# Editing a minibinder against Spt5

The target is transcription elongation factor Spt5 from Candidatus Pacearchaeota.

Target sequence: MIFAVKVITNKESQAAEFIAERAKKKNLNIFSVTQAPGLRGYVFVESTDSETVKEAITKLPYVKGMLTKKLSYEDIEPVVKPSPETISIEKNDIVEILTEPFKREKAKVVRVDKAKGKVTIELLEATVPIPIVVDIDNVKVIRRTKEE

Starting binder: DDNWEYILKLKKENGNVSQSLYDSDNEDESGKLTRSERRLLRRIFRRFSEKTSKSSRDIALTIRIIPNGNADFEKALKYTLSILYFVLKILLN

In silico complex, binder last:
Amino acid sequence: MIFAVKVITNKESQAAEFIAERAKKKNLNIFSVTQAPGLRGYVFVESTDSETVKEAITKLPYVKGMLTKKLSYEDIEPVVKPSPETISIEKNDIVEILTEPFKREKAKVVRVDKAKGKVTIELLEATVPIPIVVDIDNVKVIRRTKEE
Amino acid sequence: DDNWEYILKLKKENGNVSQSLYDSDNEDESGKLTRSERRLLRRIFRRFSEKTSKSSRDIALTIRIIPNGNADFEKALKYTLSILYFVLKILLN
């Protein structure tokens, strides 16, 4: 299972190192810690369960918390399905993510960049809001909160 | 023998893709891998290259791979294919 861990921006490498070090010292079932500079403010931890990740990050420097998202290998299988067309997406719309890794997750639109074909969204079930930039073609509007 | 990890770095910079693997002592570990592990690393690099080939953006990933009693290094590399796919889907959307 893959978990997103919110960390202090620009401290992703240091946070990843601390998580890996604790996982080794406590022999926790954490298989990898991944950071990507293009995805600021969090790292990804692969583990058997969320409780193991919570133990690994407790009281670590630079770690703010963990997304309680239900990320699984099934959500990231290589089965590729065509993305539906994008329909007029506006700020505050509720969308469903159509592609892995967050397939079927519900999110709120924070910002739309139609010129680049990107939309910034926040997962509705996240304990800490994590802004995610996705291709407009990879989301589907499911409810217009203010107009319904 | 203790407290060791592997650091896999994948980069695309100005259209150039690269991969490196280090152990906890910053030694290049590519020469000590089994054939199976080498094959998995080549698959990881190929996936990274293919998924990033259509993007003009610079992309970098640092993956700290932690073998433990429940997963040896080969198994941890298989998990890396999954997390690579996941992270690239986020970055390239």
């Amino acid at each position: 299972m893959i978990f997103a861990v919110k960390v202090i921006t620009n401290k992703e490498s240091q946070a990843a190192e601390f998580i890996a070090e604790r996982a080794k010292k406590k022999n926790l079932n954490i298989f990898s810690v991944t950071q990507a500079p293009g995805l600021r403010g969090y790292v990804f931890v692969e583990s058997t369960d969320s409780e193991t990740v919570k133990e690994a990050i407790t009281k670590l420097p630079y770690v703010k918390g963990m997304l309680t998202k239900k990320l699984s290998y099934e959500d990231i299988e290589p089965v590729v399905k065509p993305s539906p067309e994008t329909i007029s997406i506006e700020k505050n719309d509720i969308v469903e993510i159509l592609t892995e890794p967050f397939k079927r997750e519900k999110a709120k639109v924070v910002r739309v960049d139609k010129a680049k074909g990107k939309v910034t969204i926040e997962l509705l079930e996240a304990t800490v809001p994590i802004p995610i930039v996705v291709d407009i073609d990879n989301v589907k509007v499911i409810r217009r909160t203010k107009e319904e | 023998d203790d407290n060791w990890e592997y650091i896999l770095k994948l980069k695309k910079e100005n259209g150039n893709v690269s991969q490196s693997l280090y152990d906890s002592d910053n030694e290049d570990e590519s020469g000590k891998l089994t054939r199976s592990e080498r094959r998995l690393l080549r698959r990881i690099f190929r996936r990274f290259s293919e998924k990033t080939s259509k993007s003009s953006r610079d992309i970098a990933l640092t993956i700290r791979i932690i073998p433990n009693g429940n997963a040896d290094f080969e198994k941890a590399l298989k998990y890396t294919l999954s997390i690579l796919y996941f992270v690239l889907k986020i970055l390239l959307n």

All structures and binding outcomes here are computed and would need experiments to confirm them.

## Design 1: L61→Y + I63→V + F86→L

Is this version predicted to bind better than the template (the best design so far, initially the starting binder)?

Result: No, far more poorly. In the template, strand residues L61 and I63 rest on target A36 and T34, and helix residue F86 covers target I2, F44, L71 and I76. Smaller side chains at 63 and 86 may underfill these sites, but no reliable pose emerges to show it.

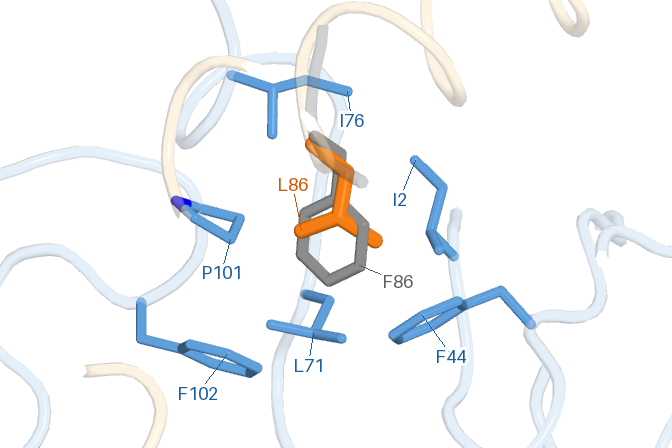
F86→L overlaid on the earlier pose near target I2, F44, L71 and I76, with the old side chain gray, the new one orange and target residues blue. The close-ups each come from a single predicted structure, whose polar contacts are dashed; the description keeps to bonds found in a majority of the models.

## Design 2: R64→K + Y79→R

True or false: this variant is expected to outperform the template.

Result: False, it is predicted to underperform badly, with no trustworthy pose. Binder R64 lies against target A16 and E17, and Y79 against target F31 and E46. Lysine keeps the charge at 64, while arginine puts a charge beside the F31 ring. Either edit could be responsible.

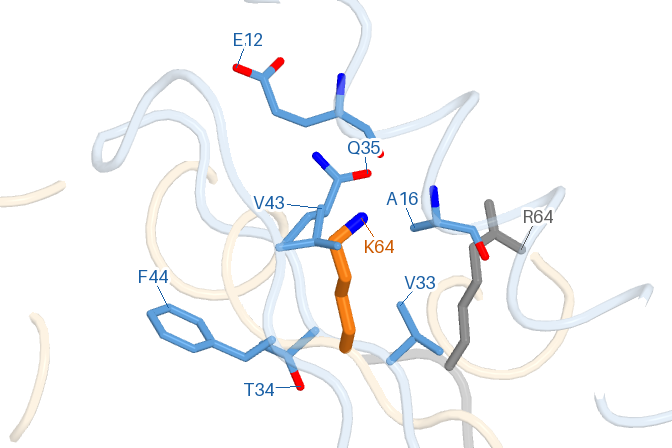
R64→K overlaid on the earlier pose, with target A16, V33 and Q35.

## Design 3: R64→F + Y85→I

What is the expected effect on binding?

Result: It is expected to diminish greatly. The edits replace the arginine beside target A16 and E17 and the helix tyrosine touching target I76. Both new side chains are nonpolar, like A16 and I76, yet the complex cannot be placed with confidence.

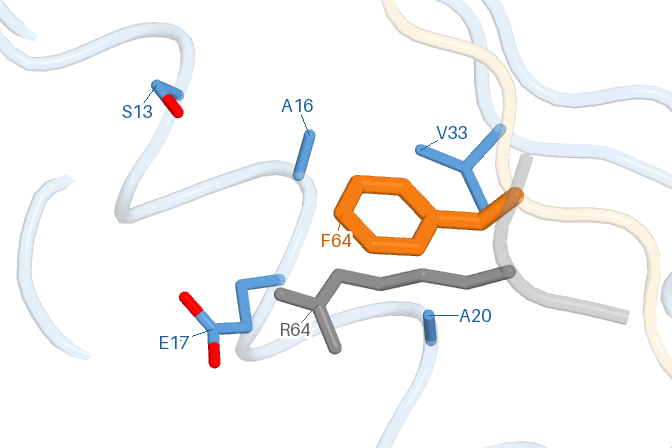
R64→F beside target A16, E17, A20 and V33.

## Design 4: D1→N + S24→K

Is this a predicted upgrade over the template?

Result: Yes, it is a predicted upgrade, and it becomes the template. Neither original loop residue holds a steady target contact, nor does the new N1. The binder's new K24 forms a salt bridge with target E21, despite lying near the target's own K24. The pose shifts, and binder I90 meets target Y73. The salt bridge plausibly helps, although it is never tested alone.

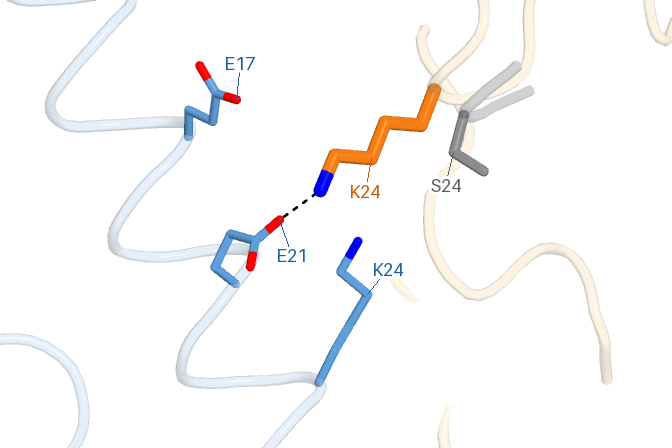
S24→K near target E17, E21 and K24, with the old binder overlaid on the new pose.

## Design 5: R64→K + Y85→A + F86→E

Is modelled binding tighter or looser?

Result: Much looser in the model, with no dependable pose. Binder R64 still touches target A16 and E17 in the template, while Y85 now has no lasting contact. F86 sits among target I2, F44, Y73 and I76, so a likely cost is placing glutamate's charge on a hydrophobic patch.

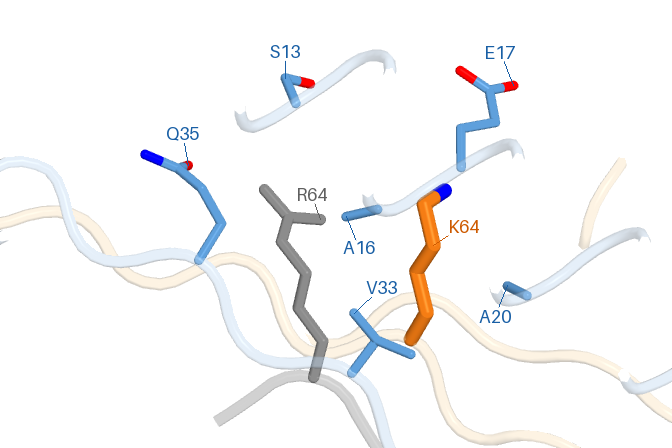
R64→K beside target A16, E17 and V33.

## Design 6: I63→S + I83→T

Is this version predicted to be a better binder than the template?

Result: No, a far poorer one, and its placement is uncertain. Binder I63 leans on target T34, and helix residue I83 on target I2, T34 and F44. Making both smaller and polar may strip too much nonpolar cover from around T34.

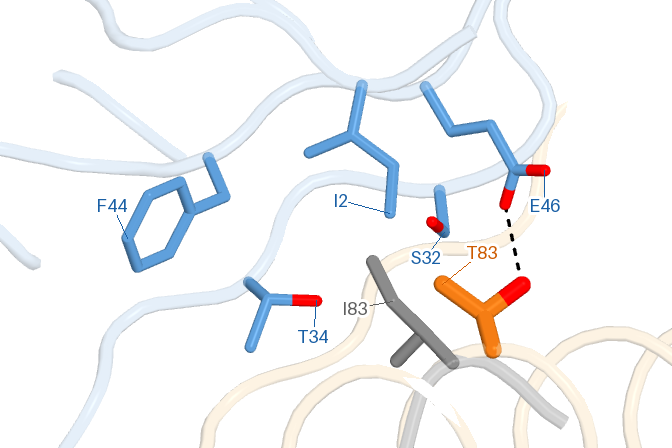
I83→T near target I2, T34, F44 and E46.

## Design 7: I63→P + R64→L + Y79→A

True or false: this variant should beat the template in predicted binding.

Result: False, it falls far short and yields no credible pose. Binder I63 touches target T34, and the backbone of R64 hydrogen-bonds to target V33. Proline could distort this strand pairing, while alanine at 79 removes most of the side chain that meets target F31 and E46.

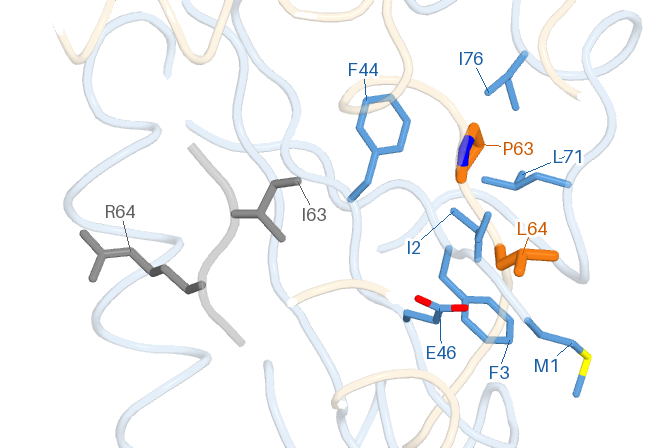
I63→P + R64→L overlaid on the earlier pose, with target I2, F44 and E46.

## Design 8: R64→Y + I83→T

What effect are these edits expected to have?

Result: They are expected to enhance binding, and both enter the template. Binder Y64 keeps arginine's contacts with target A16 and E17 and the backbone bond to V33, and adds packing on A20 and V33. T83 trades isoleucine's nonpolar contacts for a hydrogen bond to target E46.

As the pose shifts, binder P67 gains a backbone hydrogen bond to target K24, while binder T62 and I90 stop packing on target Q35 and Y73, respectively. Either edit may drive the gain. Design 6 also carried T83, which casts suspicion on its I63→S.

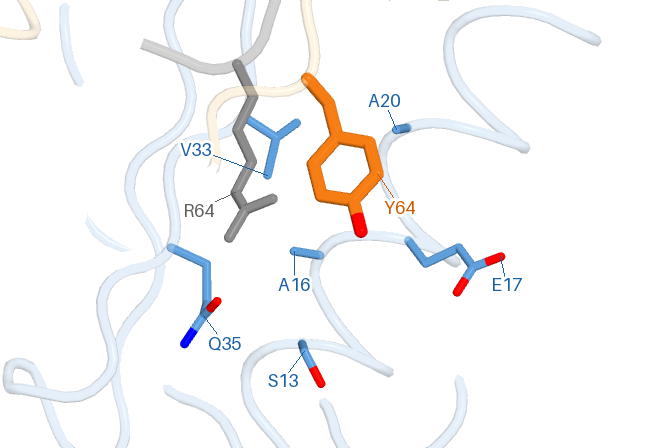
R64→Y beside target A16, E17, A20 and V33.

## Design 9: P67→E + A71→F

Is this an upgrade in predicted binding?

Result: No, it is a steep predicted downgrade, without a reliable pose. In this binder loop, P67 bonds through its backbone to target K24, and A71 tucks against target F31. Losing proline may loosen the loop, or phenylalanine may crowd F31.

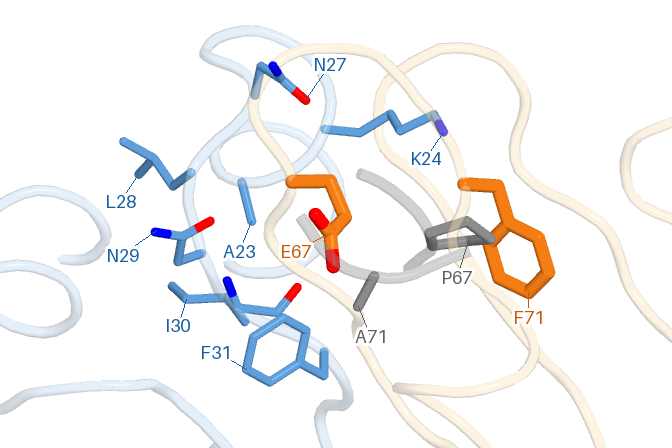
P67→E + A71→F overlaid on the earlier pose, with target K24, N29 and F31.

## Design 10: N3→T + I63→S + Y79→I

Tighter or looser in the prediction?

Result: Far looser, with the predicted pose in doubt. Binder N3 only grazes target K24, whereas I63 rests on target T34 and Y79 on target F31 and E46. Serine at 63 again accompanies a large loss, suggesting that the strand needs a bulkier nonpolar residue there.

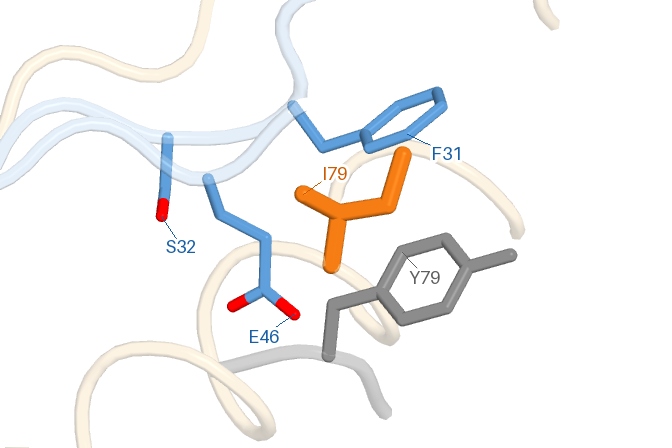
Y79→I overlaid on the earlier pose, with target F31, S32 and E46.

## Design 11: A71→G + F86→Q

Is this version predicted to bind better than the template?

Result: No, it is a poorer binder in the model. Glycine gives up alanine's contact with target F31. Binder Q86 still touches target I2 and L71 and reaches I76, but loses phenylalanine's contact with target F44. The pose moves, and binder P67 and N70 lose their hydrogen bonds to target K24 and N29. Both the loop and the helix thus seem less well anchored.

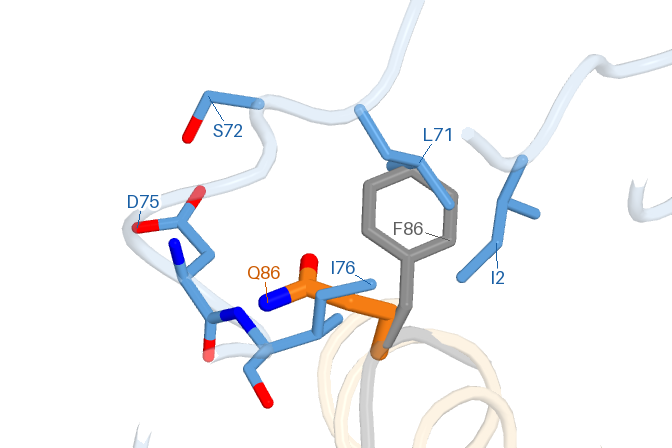
F86→Q near target I2, L71 and I76, with the old binder overlaid on the new pose.

## Design 12: E5→I + Y79→I

True or false: this variant is expected to outperform the template.

Result: False, the two roughly tie in the prediction, and neither edit is kept. Binder I5 settles onto target A20, E21 and K24, which glutamate only brushed. I79 keeps tyrosine's contacts with target F31 and E46, so a ring appears unnecessary there. Binder F86 slips off target F44 while other helix contacts form, so gains and losses may cancel.

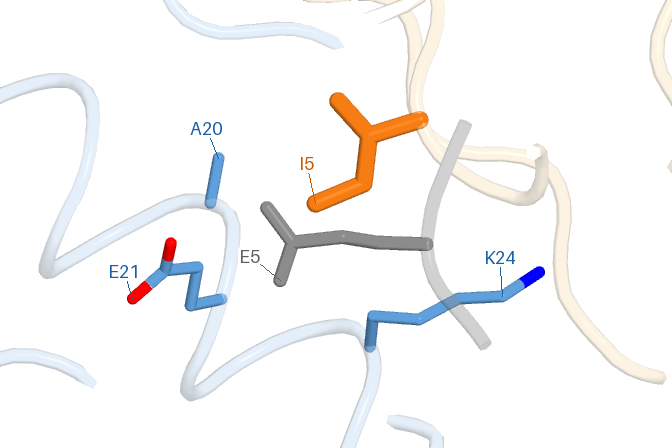
E5→I beside target A20, E21 and K24.

## Design 13: N68→S + L91→Y

What is the expected effect on binding?

Result: It is expected to weaken. The shorter serine loses the hydrogen bond from binder N68 to the backbone of target L28. Binder L91 touches target A36, G38 and L39, but tyrosine keeps only G38 as the pose shifts. Either loss could explain the drop.

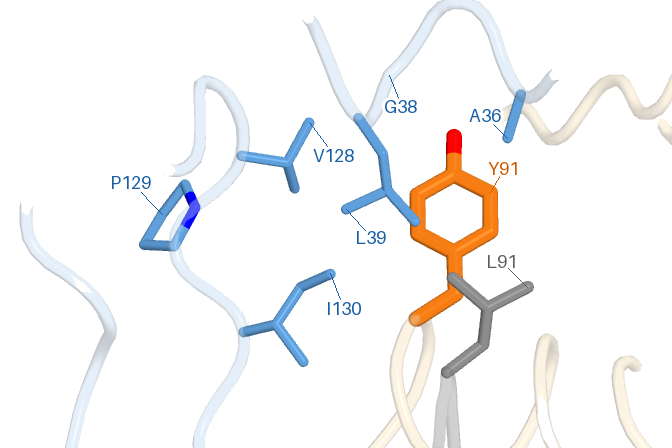
L91→Y near target A36, G38 and L39.

## Design 14: E5→I + L61→I + S82→R

Is this a predicted upgrade over the template?

Result: Yes, it is a predicted upgrade, and all three edits are carried forward. Binder I5 again lies on target A20, E21 and K24, probably suiting the alanine and the nonpolar stems of the charged residues. I61 touches target A36 more lightly than leucine did, and R82, like serine, only skims target I2. The pose shifts, and binder Y64 and G69 lose packing on target V33 and a hydrogen bond to target N27, respectively. Since I5 also appeared in a tie, the contacts do not fully explain the gain.

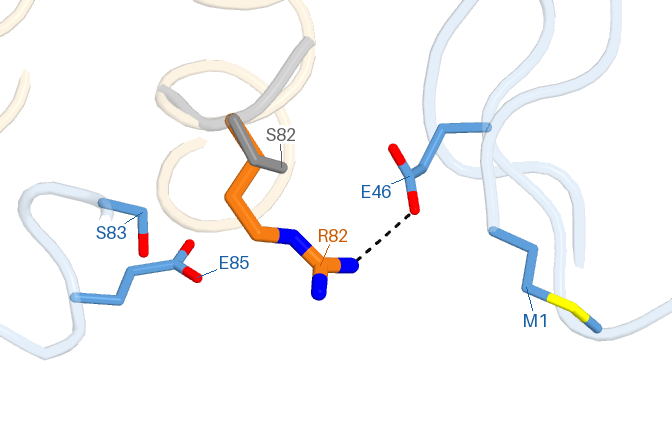
S82→R near target M1, E46 and E85, with the old binder overlaid on the new pose.

## Design 15: T62→L + T80→E

Is predicted binding tighter or looser?

Result: Much looser in the model, with no convincing pose, so the template stands. Binder T62 pairs backbone to backbone with target Q35, and T80 lightly touches target S32. Leucine may support the strand less well than β-branched threonine, or the new glutamate may be repelled by target E46.

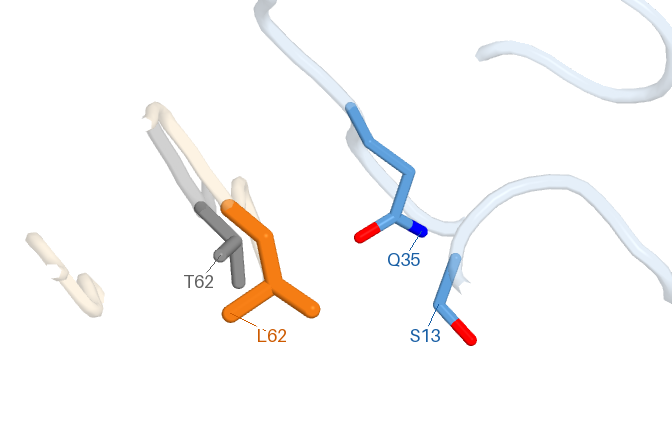
T62→L overlaid on the earlier pose, with target S13 and Q35.

## The resulting binder

Design 14 is the best overall, with a confidently modelled interface and far better predicted binding than the start. It carries D1→N + E5→I + S24→K + L61→I + R64→Y + S82→R + I83→T.

Final binder: NDNWIYILKLKKENGNVSQSLYDKDNEDESGKLTRSERRLLRRIFRRFSEKTSKSSRDIAITIYIIPNGNADFEKALKYTLRTLYFVLKILLN

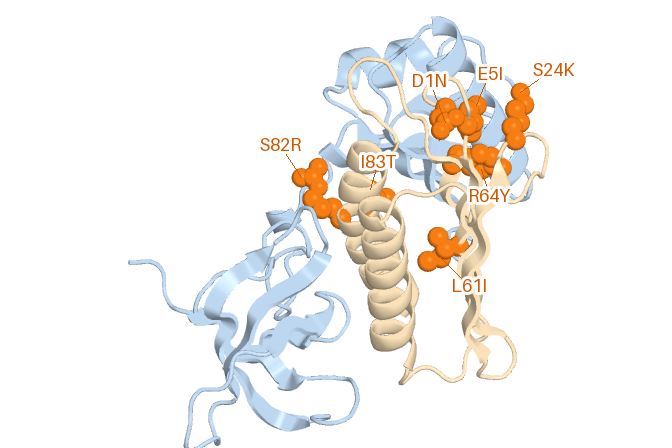
The final complex, with the target pale blue, the binder pale orange and side chains that differ from the start as orange spheres.

## What this target wants

Because edits always come in groups, single-position preferences are inferences. The predictions favor a binder whose residues 62, 64 and 66 pair through the backbone with target Q35, V33 and F31, with threonine at 62 and isoleucine at 63. Against the target helix, they favor binder Y64 over A16, E17 and A20, a nonpolar I5 nearby, and a lysine at binder position 24 to meet E21.

On the binder helix, they favor hydrophobic F86, V87, I90 and L91 over the target patch of I2, L39, F44, L71 and I76. Binder T83 offers a hydrogen bond to target E46, and position 79 accepts tyrosine or isoleucine against target F31. The binder loop does best keeping P67, the hydrogen-bonding N68 and N70, and a small A71.

Changes to avoid, judging by the modelled losses, are serine or proline at 63, smaller or polar residues at 86, glycine or phenylalanine at 71, and tyrosine at 91.